The target was restriction endonuclease subunit M from Gammaproteobacteria: MNIKKLSEIMEVRAGHTFRGKAEDGSRNDGYKVVQIKDIREGGVDFSTLPFAAVELGKAKNILHSDDILIPLRGNRIEAALITLPNELPVITTNQIAILSAPRADVKSAYICWYLNSNEGRSQISRLKVGSVISNIGLKDLSNLPVPLPNLHTQIKIAKAYKNWISQKKILESLTNNGEKILDTFCTKLLREDP

The starting binder was a nanobody, numbered sequentially along its chain: QVQLVESGGGSAQPGGSLRLSCAVSGSTDNINRMGWFRQAPGKQRELVARIFRRSGMINYADSVKGRFTISRDNGWNTVYLQSNSLKPEDSAVYYCNVQVYDESDQDLDDYWGQGTQVTVSS

Computed backbone of the complex, before any changes:
């Protein structure tokens, strides 16, 4: 099994550098922006993304489906595999790395799984500097050692990972629905008590 | 639910040109990217050129930059590879690749053609 630097198998870039706040609630057009808070459970919630505080045409590194986003800051580093739901342009901030343009023998979903795996998280933890501030340099992330099995193995792992992420979303929905049903039912019983 | 048919392969002299075409049938509305890969005997399949729908970004392998050009029609029904200044090292089976969002499994799927042989005489 070969070990490769992340930069040898994917392009590694930071998102857009904002002068101030990344989002602009007064805008109704332009880029949507992904921030660290929007990365959850190996994915991004696109339904409530705000517009970016940058004019259309003024940002670089527009996201594509099959890109991976990984935070460069924070105690919980969680990578997200991007599948864009529509044609609206989406960017991210310089606190998040964009992994894109994989080699032909690399599946993005496999890389995303690895980054979120126990081994991947352990390797990422070795890149963190300082005891109080959890930060990862883009250059250090670019040099992250990644095991690269043959493409057949990557496809098997990618399929298992994607299936689990889909199952996880279903379980979350069932949990949320159950909580809503319980609250509604029990509240009705309380209010109907003579 | 995409089918790919490559054409335009064949033999060339060093310094010659070939134009490869890949016809894409089925739903093309959800294409994320299209490209060309190649595989020489005993070697791994490698990227030659790739174009992304959303941004128009193009990737070329270093070995073909300045010699090969990827393009597509406006409807994303055909992707082309104009291969100029051919070298014996360019001899390989060339594969068309299309990555499509599949609504049925809500995932990105890669589709591959059967390949077309390019042979550049030594």
């Amino acid at each position: 099994m070969n070990i490769k630097k992340l930069s040898e198998i994917m392009e590694v870039r930071a998102g857009h550098t904002f002068r101030g706040k990344a989002e602009d609630g007064s805008r109704n057009d332009g880029y949507k922006v992904v921030q660290i808070k929007d990365i959850r459970e190996g994915g991004v919630d696109f339904s409530t993304l705000p517009f970016a505080a940058v004019e259309l045409g003024k940002a670089k590194n527009i996201l594509h489906s099959d890109d991976i986003l990984i935070p460069l800051r924070g105690n919980r580093i969680e990578a997200a595999l991007i599948t864009l739901p529509n044609e609206l342009p989406v960017i991210t901030t310089n606190q998040i790395a964009i992994l894109s343009a994989p080699r032909a023998d690399v599946k993005s979903a496999y890389i995303c799984w690895y980054l979120n795996s126990n081994e991947g998280r352990s390797q990422i933890s070795r890149l963190k500097v300082g005891s109080v501030i959890s930060n990862i340099g883009l250059k250090d992330l670019s040099n992250l050692p990644v095991p690269l099995p043959n493409l057949h193995t990557q496809i098997k792992i990618a399929k298992a990972y994607k299936n689990w992420i889909s199952q996880k979303k279903i379980l979350e929905s069932l949990t949320n629905n159950g909580e809503k049903i319980l609250d509604t039912f029990c509240t009705k019983l309380l209010r109907e008590d003579p | 639910q995409v089918q790919l048919v490559e054409s335009g392969g064949g033999s060339a002299q060093p310094g010659g040109s070939l134009r490869l075409s890949c016809a894409v049938s089925g739903s093309t509305d959800n294409i994320n990217r299209m490209g060309w890969f190649r595989q020489a005997p005993g070697k791994q399949r490698e990227l030659v050129a790739r174009i992304f729908r959303r941004s128009g970004m193009i990737n070329y392998a270093d070995s073909v930059k300045g010699r090969f050009t990827i393009s597509r029609d406006n409807g994303w029904n055909t992707v082309y590879l104009q291969s100029n200044s051919l070298k014996p090292e360019d001899s390989a089976v060339y594969y068309c690749n299309v990555q499509v969002y599949d609504e049925s499994d809500q995932d990105l799927d890669d589709y591959w053609g059967q390949g077309t042989q390019v042979t550049v005489s030594s």

All structures and effects on binding were computed, and none was measured.

We began with Tyr101→Gln in the binder's CDR3, where the tyrosine rested against the target's Thr83. Taken on its own, this change was predicted to favor binding, and it gave us a new parent. The glutamine kept the Thr83 contact and added a hydrogen bond to the target's Ser65, which may have outweighed a lost contact between binder Asp107 and target Lys162.

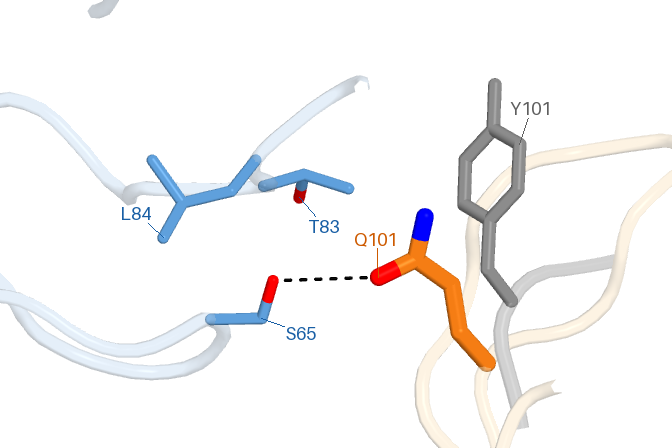
Tyr101→Gln beside target Ser65, Thr83 and Leu84, with the old side chain gray, the new one orange and the target's residues blue. Each close-up shows one of several predicted models, with close polar atoms joined by dashes; the discussion ignores those that don't recur across predictions.

Next came Ser55→Glu in CDR2. The serine touched the target's His64 and hydrogen-bonded to it. The variant was expected to bind far less well than the parent, which we kept. No reliable pose emerged, so we could only infer that a longer, charged side chain fitted poorly here.

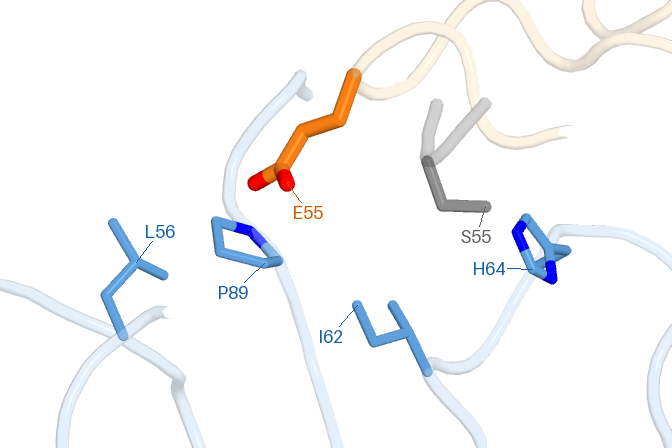
Ser55→Glu with target Leu56, Ile62, His64 and Pro89.

Round three was Leu108→Trp, at a CDR3 position lying against the target's Ser65 and Asp66. Predicted affinity improved, and the change was carried forward. Tryptophan kept both contacts, reached target Thr83 and hydrogen-bonded to it, and made a backbone hydrogen bond to target Lys107, which also gained a salt bridge from binder Asp109. The large ring with its polar NH probably suited this polar patch, although binder Gln101 lost its Ser65 bond and most of its Thr83 contact, and binder Ser55 sat less snugly on His64.

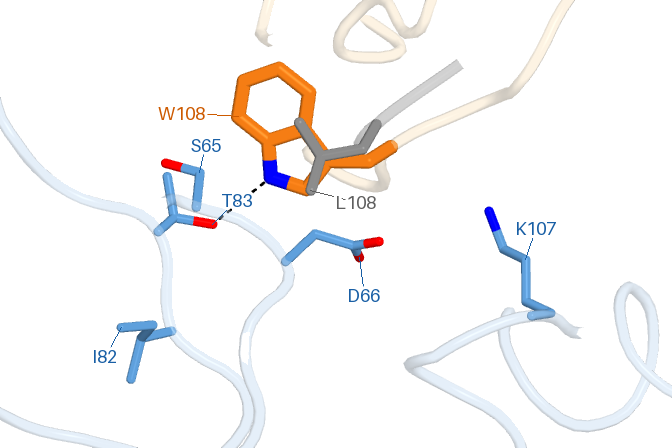
Leu108→Trp among target Ser65, Asp66, Ile82, Thr83 and Lys107.

We returned to CDR2 with Ser55→Leu, replacing a serine that still hydrogen-bonded to target His64. Against the parent, modelled binding was far weaker, and the serine stayed. Again the complex could not be placed with confidence. Since both a charged and a greasy replacement had failed, the position seemed to need small size, the hydroxyl, or both.

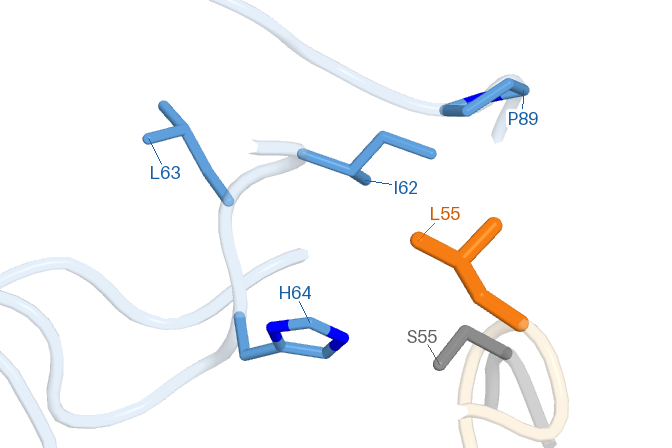
Ser55→Leu laid onto the parent's pose, with target Ile62, Leu63, His64 and Pro89.

Gln106→Ala shortened a CDR3 residue that only grazed the target's Thr83 and Lys162. The prediction classed it as affinity-reducing, so it was dropped. The alanine made a backbone hydrogen bond to Lys162, and the contacts did not explain the loss.

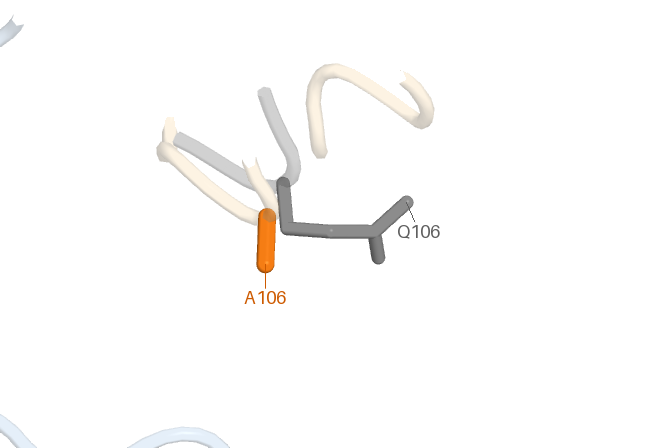
Gln106→Ala, with no target residue near enough to be drawn.

Round six was Phe52→Asn, in CDR2, where the ring lay against target His64. By itself, the change appeared in the model to disfavor binding strongly, and we kept the parent. There was no trustworthy pose to inspect, but a short amide plausibly could not replace the broad surface a ring offers a histidine.

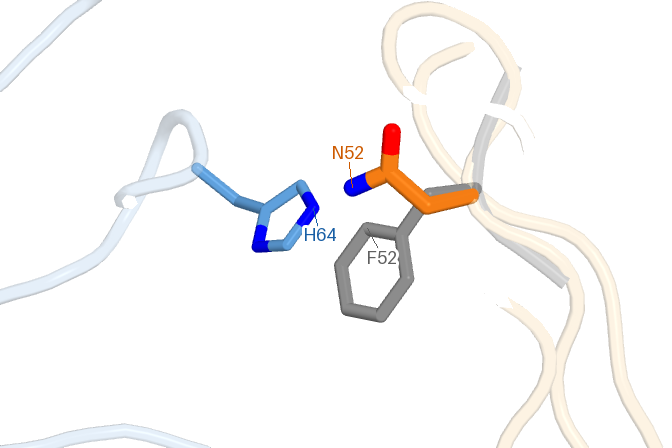
Phe52→Asn laid onto the parent's pose, beside target His64.

In CDR1 we tried Asn32→Tyr. The asparagine sat against the target's Ser65 and hydrogen-bonded to its backbone. Predicted binding fell far below the parent's, and the change was discarded. The model settled on no convincing arrangement, perhaps because a tyrosine could not reproduce that close approach to the main chain.

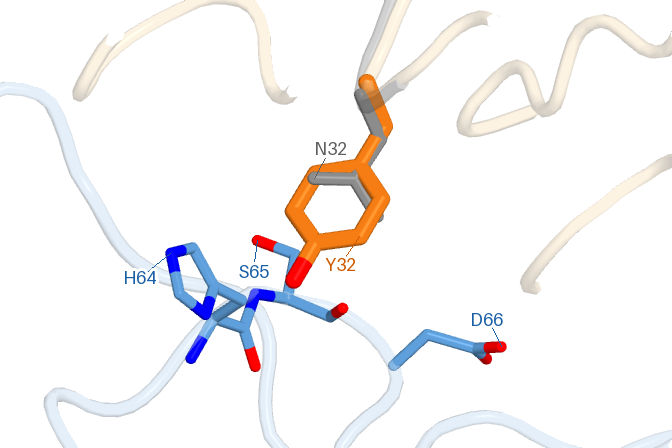
Asn32→Tyr laid onto the parent's pose, with target His64, Ser65 and Asp66.

Round eight was Gln101→Tyr, which restored the original CDR3 residue where the glutamine now only brushed target Thr83. Computed affinity improved greatly, and this became the parent. The tyrosine itself hardly touched Thr83 either. Elsewhere, binder Gln106 gained a backbone hydrogen bond to target Lys162, binder Asp107 came near the like-charged target Asp66, and binder Arg54 lost a bond to the backbone of target Glu87. These shifts did not readily explain the gain. The preference at position 101 had reversed since Trp108 arrived, suggesting that the best residue there depended on the rest of the loop.

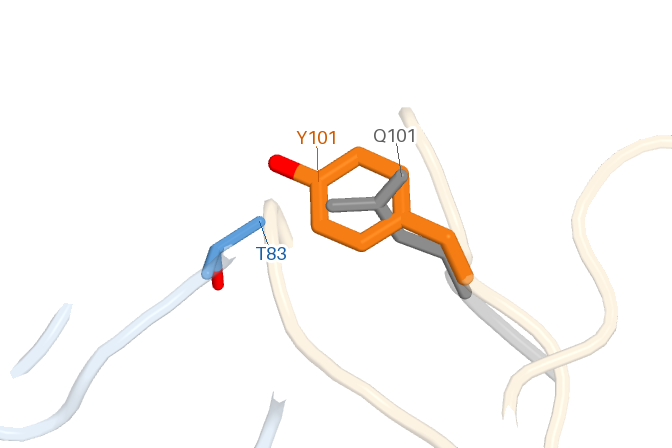
Gln101→Tyr beside target Thr83.

Then came Met57→His, at another CDR2 residue touching target His64. Variant and parent were predicted to be about equivalent, so the methionine stayed. The histidine leaned on His64 too, and apparently either side chain could supply that contact.

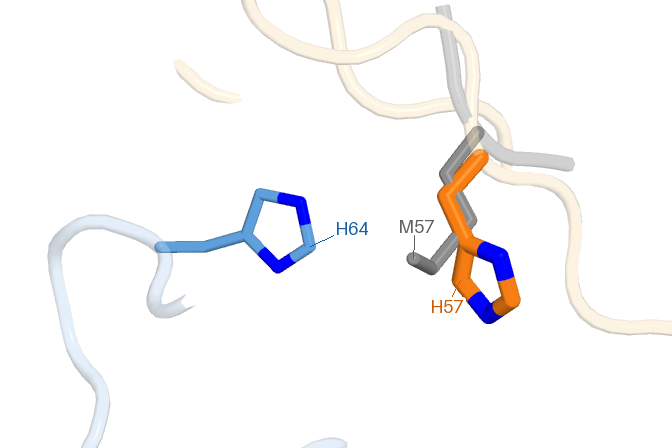
Met57→His beside target His64.

Round ten combined Phe52→His/Asp109→Asn. In CDR2 the phenylalanine lay against target His64, and in CDR3 the aspartate formed a salt bridge with target Lys107. The pair was classed as affinity-enhancing in the prediction, and both changes were carried forward. His52 kept a ring against His64, Asn109 held Lys107 through a neutral hydrogen bond, and binder Gln44 lost a hydrogen bond to target Arg103. A more polar ring may have suited His64, or less negative charge may have helped an acidic CDR3, but neither change was tested alone.

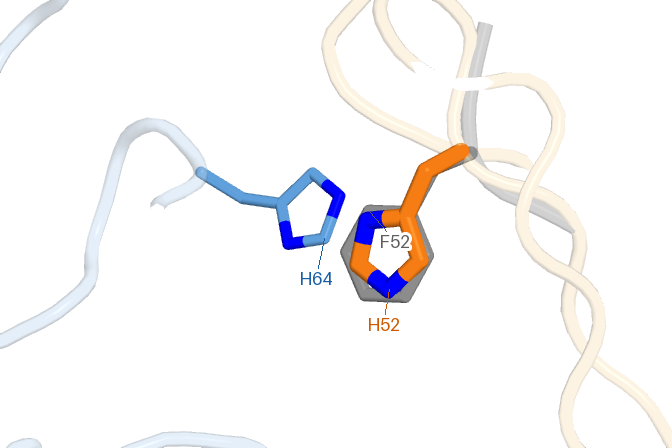
Phe52→His beside target His64.

The next pair was Arg33→Gln/Asp107→Ser. The CDR1 arginine formed a salt bridge with target Asp66. The CDR3 aspartate lay near that same acid, paired with target Lys107 and touched target Lys162. Taken together, the changes were predicted to disfavor binding strongly, and neither was kept. Gln33 found no stable partner, while Ser107 touched Lys162 and hydrogen-bonded to it, and binder Arg54 picked up contact with target Asn86. Losing both salt bridges probably cost more than relieving the repulsion gained, though we could not divide the blame.

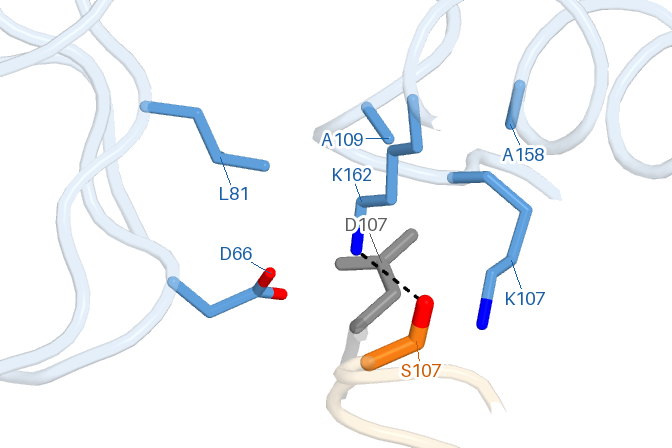
Asp107→Ser with target Asp66, Leu81, Lys107 and Lys162.

Round twelve was Asn32→Tyr/Asp107→Glu, altering the binder residue bonded to the target's Ser65 backbone and the one lying among target Asp66, Lys107 and Lys162. Binding was expected to be far worse than the parent's, and we set the pair aside. No dependable pose was found. Tyr32 had already done this alone in an earlier parent, so we learned little about the glutamate.

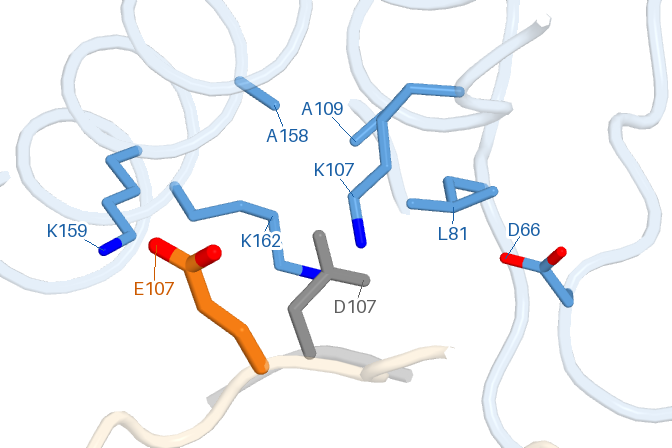
Asp107→Glu laid onto the parent's pose, with target Asp66, Lys107, Lys159 and Lys162.

Arg50→Gln altered a CDR2 residue that rested on the target's Ala101. Predicted affinity was sharply reduced, and the arginine stayed. The glutamine made no lasting contact, so it was probably too short to reach this target loop, although the lost charge could also have mattered.

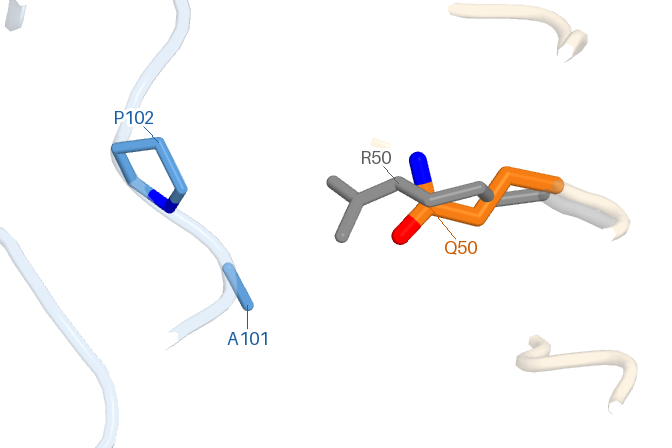
Arg50→Gln with target Ala101 and Pro102.

With Asn32→Val we revisited the CDR1 residue that touched target Ser65 and bonded to its backbone. Compared with the parent, modelled binding was far weaker, and the change was rejected. The pose was again uncertain. Valine is close to asparagine in size, so bulk alone could not account for both replacements, and the missing amide hydrogen bond was the likelier common cause.

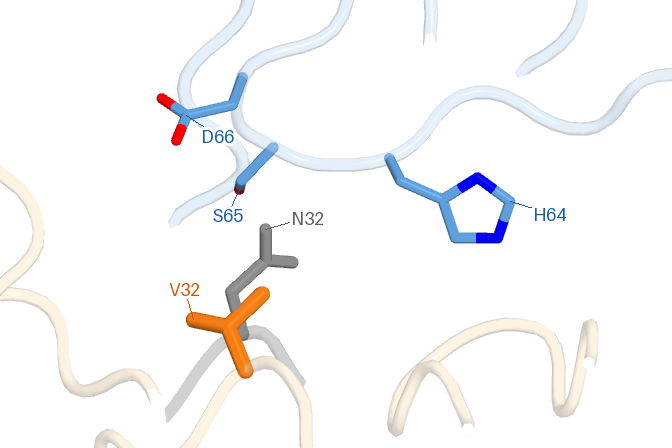
Asn32→Val with target His64, Ser65 and Asp66.

Round fifteen was Arg33→Met, at the CDR1 salt bridge to target Asp66. It was predicted to be affinity-reducing, and the parent stood. Methionine held no consistent contact, and binder Arg54 stopped resting on target Glu87. Like glutamine earlier, this neutral side chain failed to engage Asp66, which suggested that the positive charge mattered.

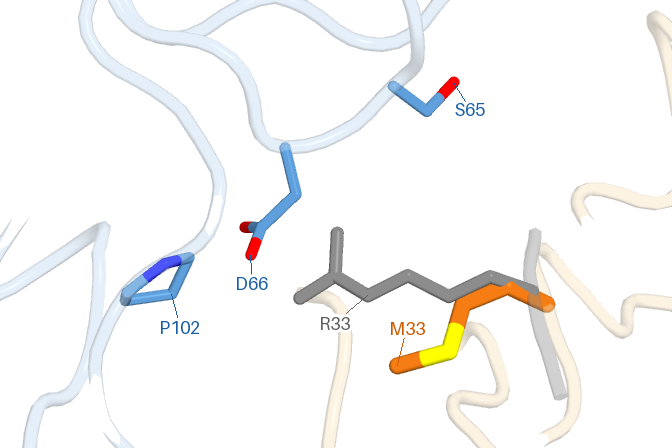
Arg33→Met with target Ser65, Asp66 and Pro102.

We then tried His52→Phe/Trp108→Leu, restoring two starting residues. The histidine lay against target His64, while the tryptophan covered target Ser65, Asp66 and Thr83 and hydrogen-bonded to Thr83 and Lys107. Together, the changes appeared in the model to disfavor binding heavily, so both were dropped. Phe52 still met His64, but Leu108 reached only Ser65 and Asp66. Binder Gln106 lost its backbone bond to target Lys162, and binder Asp107 moved away from Asp66. Round three made the loss of tryptophan a likely contributor, though this pair could not isolate it.

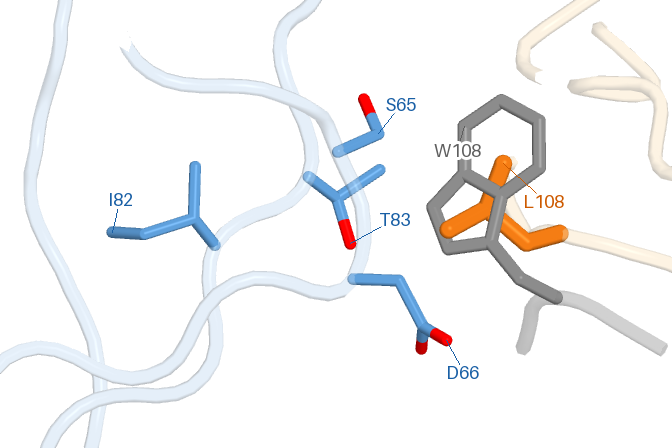
Trp108→Leu with target Ser65, Asp66, Ile82 and Thr83.

Arg54→Thr replaced a CDR2 residue that lay along the target's Leu84 and Glu87 and hydrogen-bonded to the backbones of Asn86 and Leu88. Predicted binding was about equal to the parent's, and the arginine was retained. Threonine kept only the Glu87 contact, while binder Gln44 regained its bond to target Arg103. That bond may have compensated, or the arginine's contacts may have been worth less than they looked.

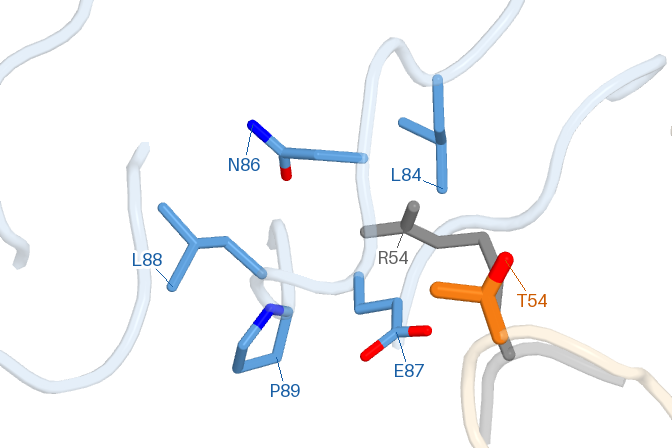
Arg54→Thr with target Leu84, Asn86, Glu87, Leu88 and Pro89.

The best design overall came from round ten. It differed from the start by Phe52→His/Leu108→Trp/Asp109→Asn, had a confidently modelled interface, and was predicted to bind far better than the starting nanobody.

Its sequence was: QVQLVESGGGSAQPGGSLRLSCAVSGSTDNINRMGWFRQAPGKQRELVARIHRRSGMINYADSVKGRFTISRDNGWNTVYLQSNSLKPEDSAVYYCNVQVYDESDQDWNDYWGQGTQVTVSS

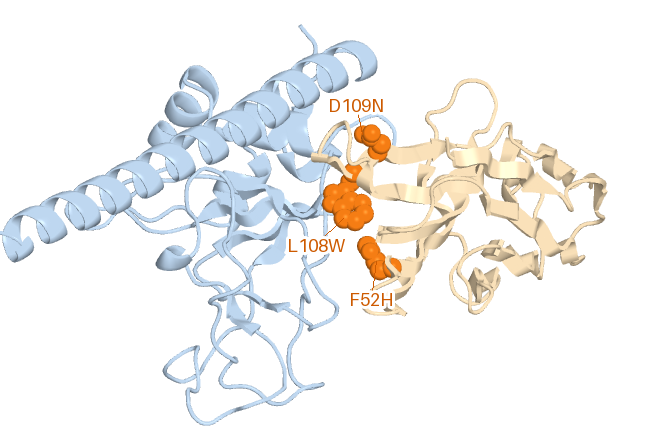
The whole final complex, with the target pale blue, the binder pale orange and the side chains that differ from the start as orange spheres.

So what did this target want from a binder? The predictions favored a close, largely polar fit around its His64, Ser65 and Asp66. That meant a ring at binder position 52 and a small hydrogen-bonding serine at 55 for His64, an asparagine at 32 for the Ser65 backbone, and a positive arginine at 33 for Asp66. They also favored the long Arg50 reaching target Ala101, and a tryptophan at 108 spanning target Ser65, Asp66 and Thr83, best accompanied by Tyr101 in the binder.

Around the target's Lys107 and Lys162, the preferred design offered polar groups from binder Gln106, Asp107 and Asn109, though the separate value of the last two remained unknown. Binder Gln99 bonded to target Asp66, and framework Phe37, Arg45 and Trp112 met target Ala104, but none of these was varied. Binder positions 54 and 57 each tolerated the one replacement tried.

The predictions argued against enlarging the binder's Ser55, giving up the amide at 32 or the ring at 52, replacing Arg33 or Arg50 with neutral residues, and trimming Gln106 to alanine. They also favored retesting a position once its loop had changed, since the preference at binder position 101 depended on the parent.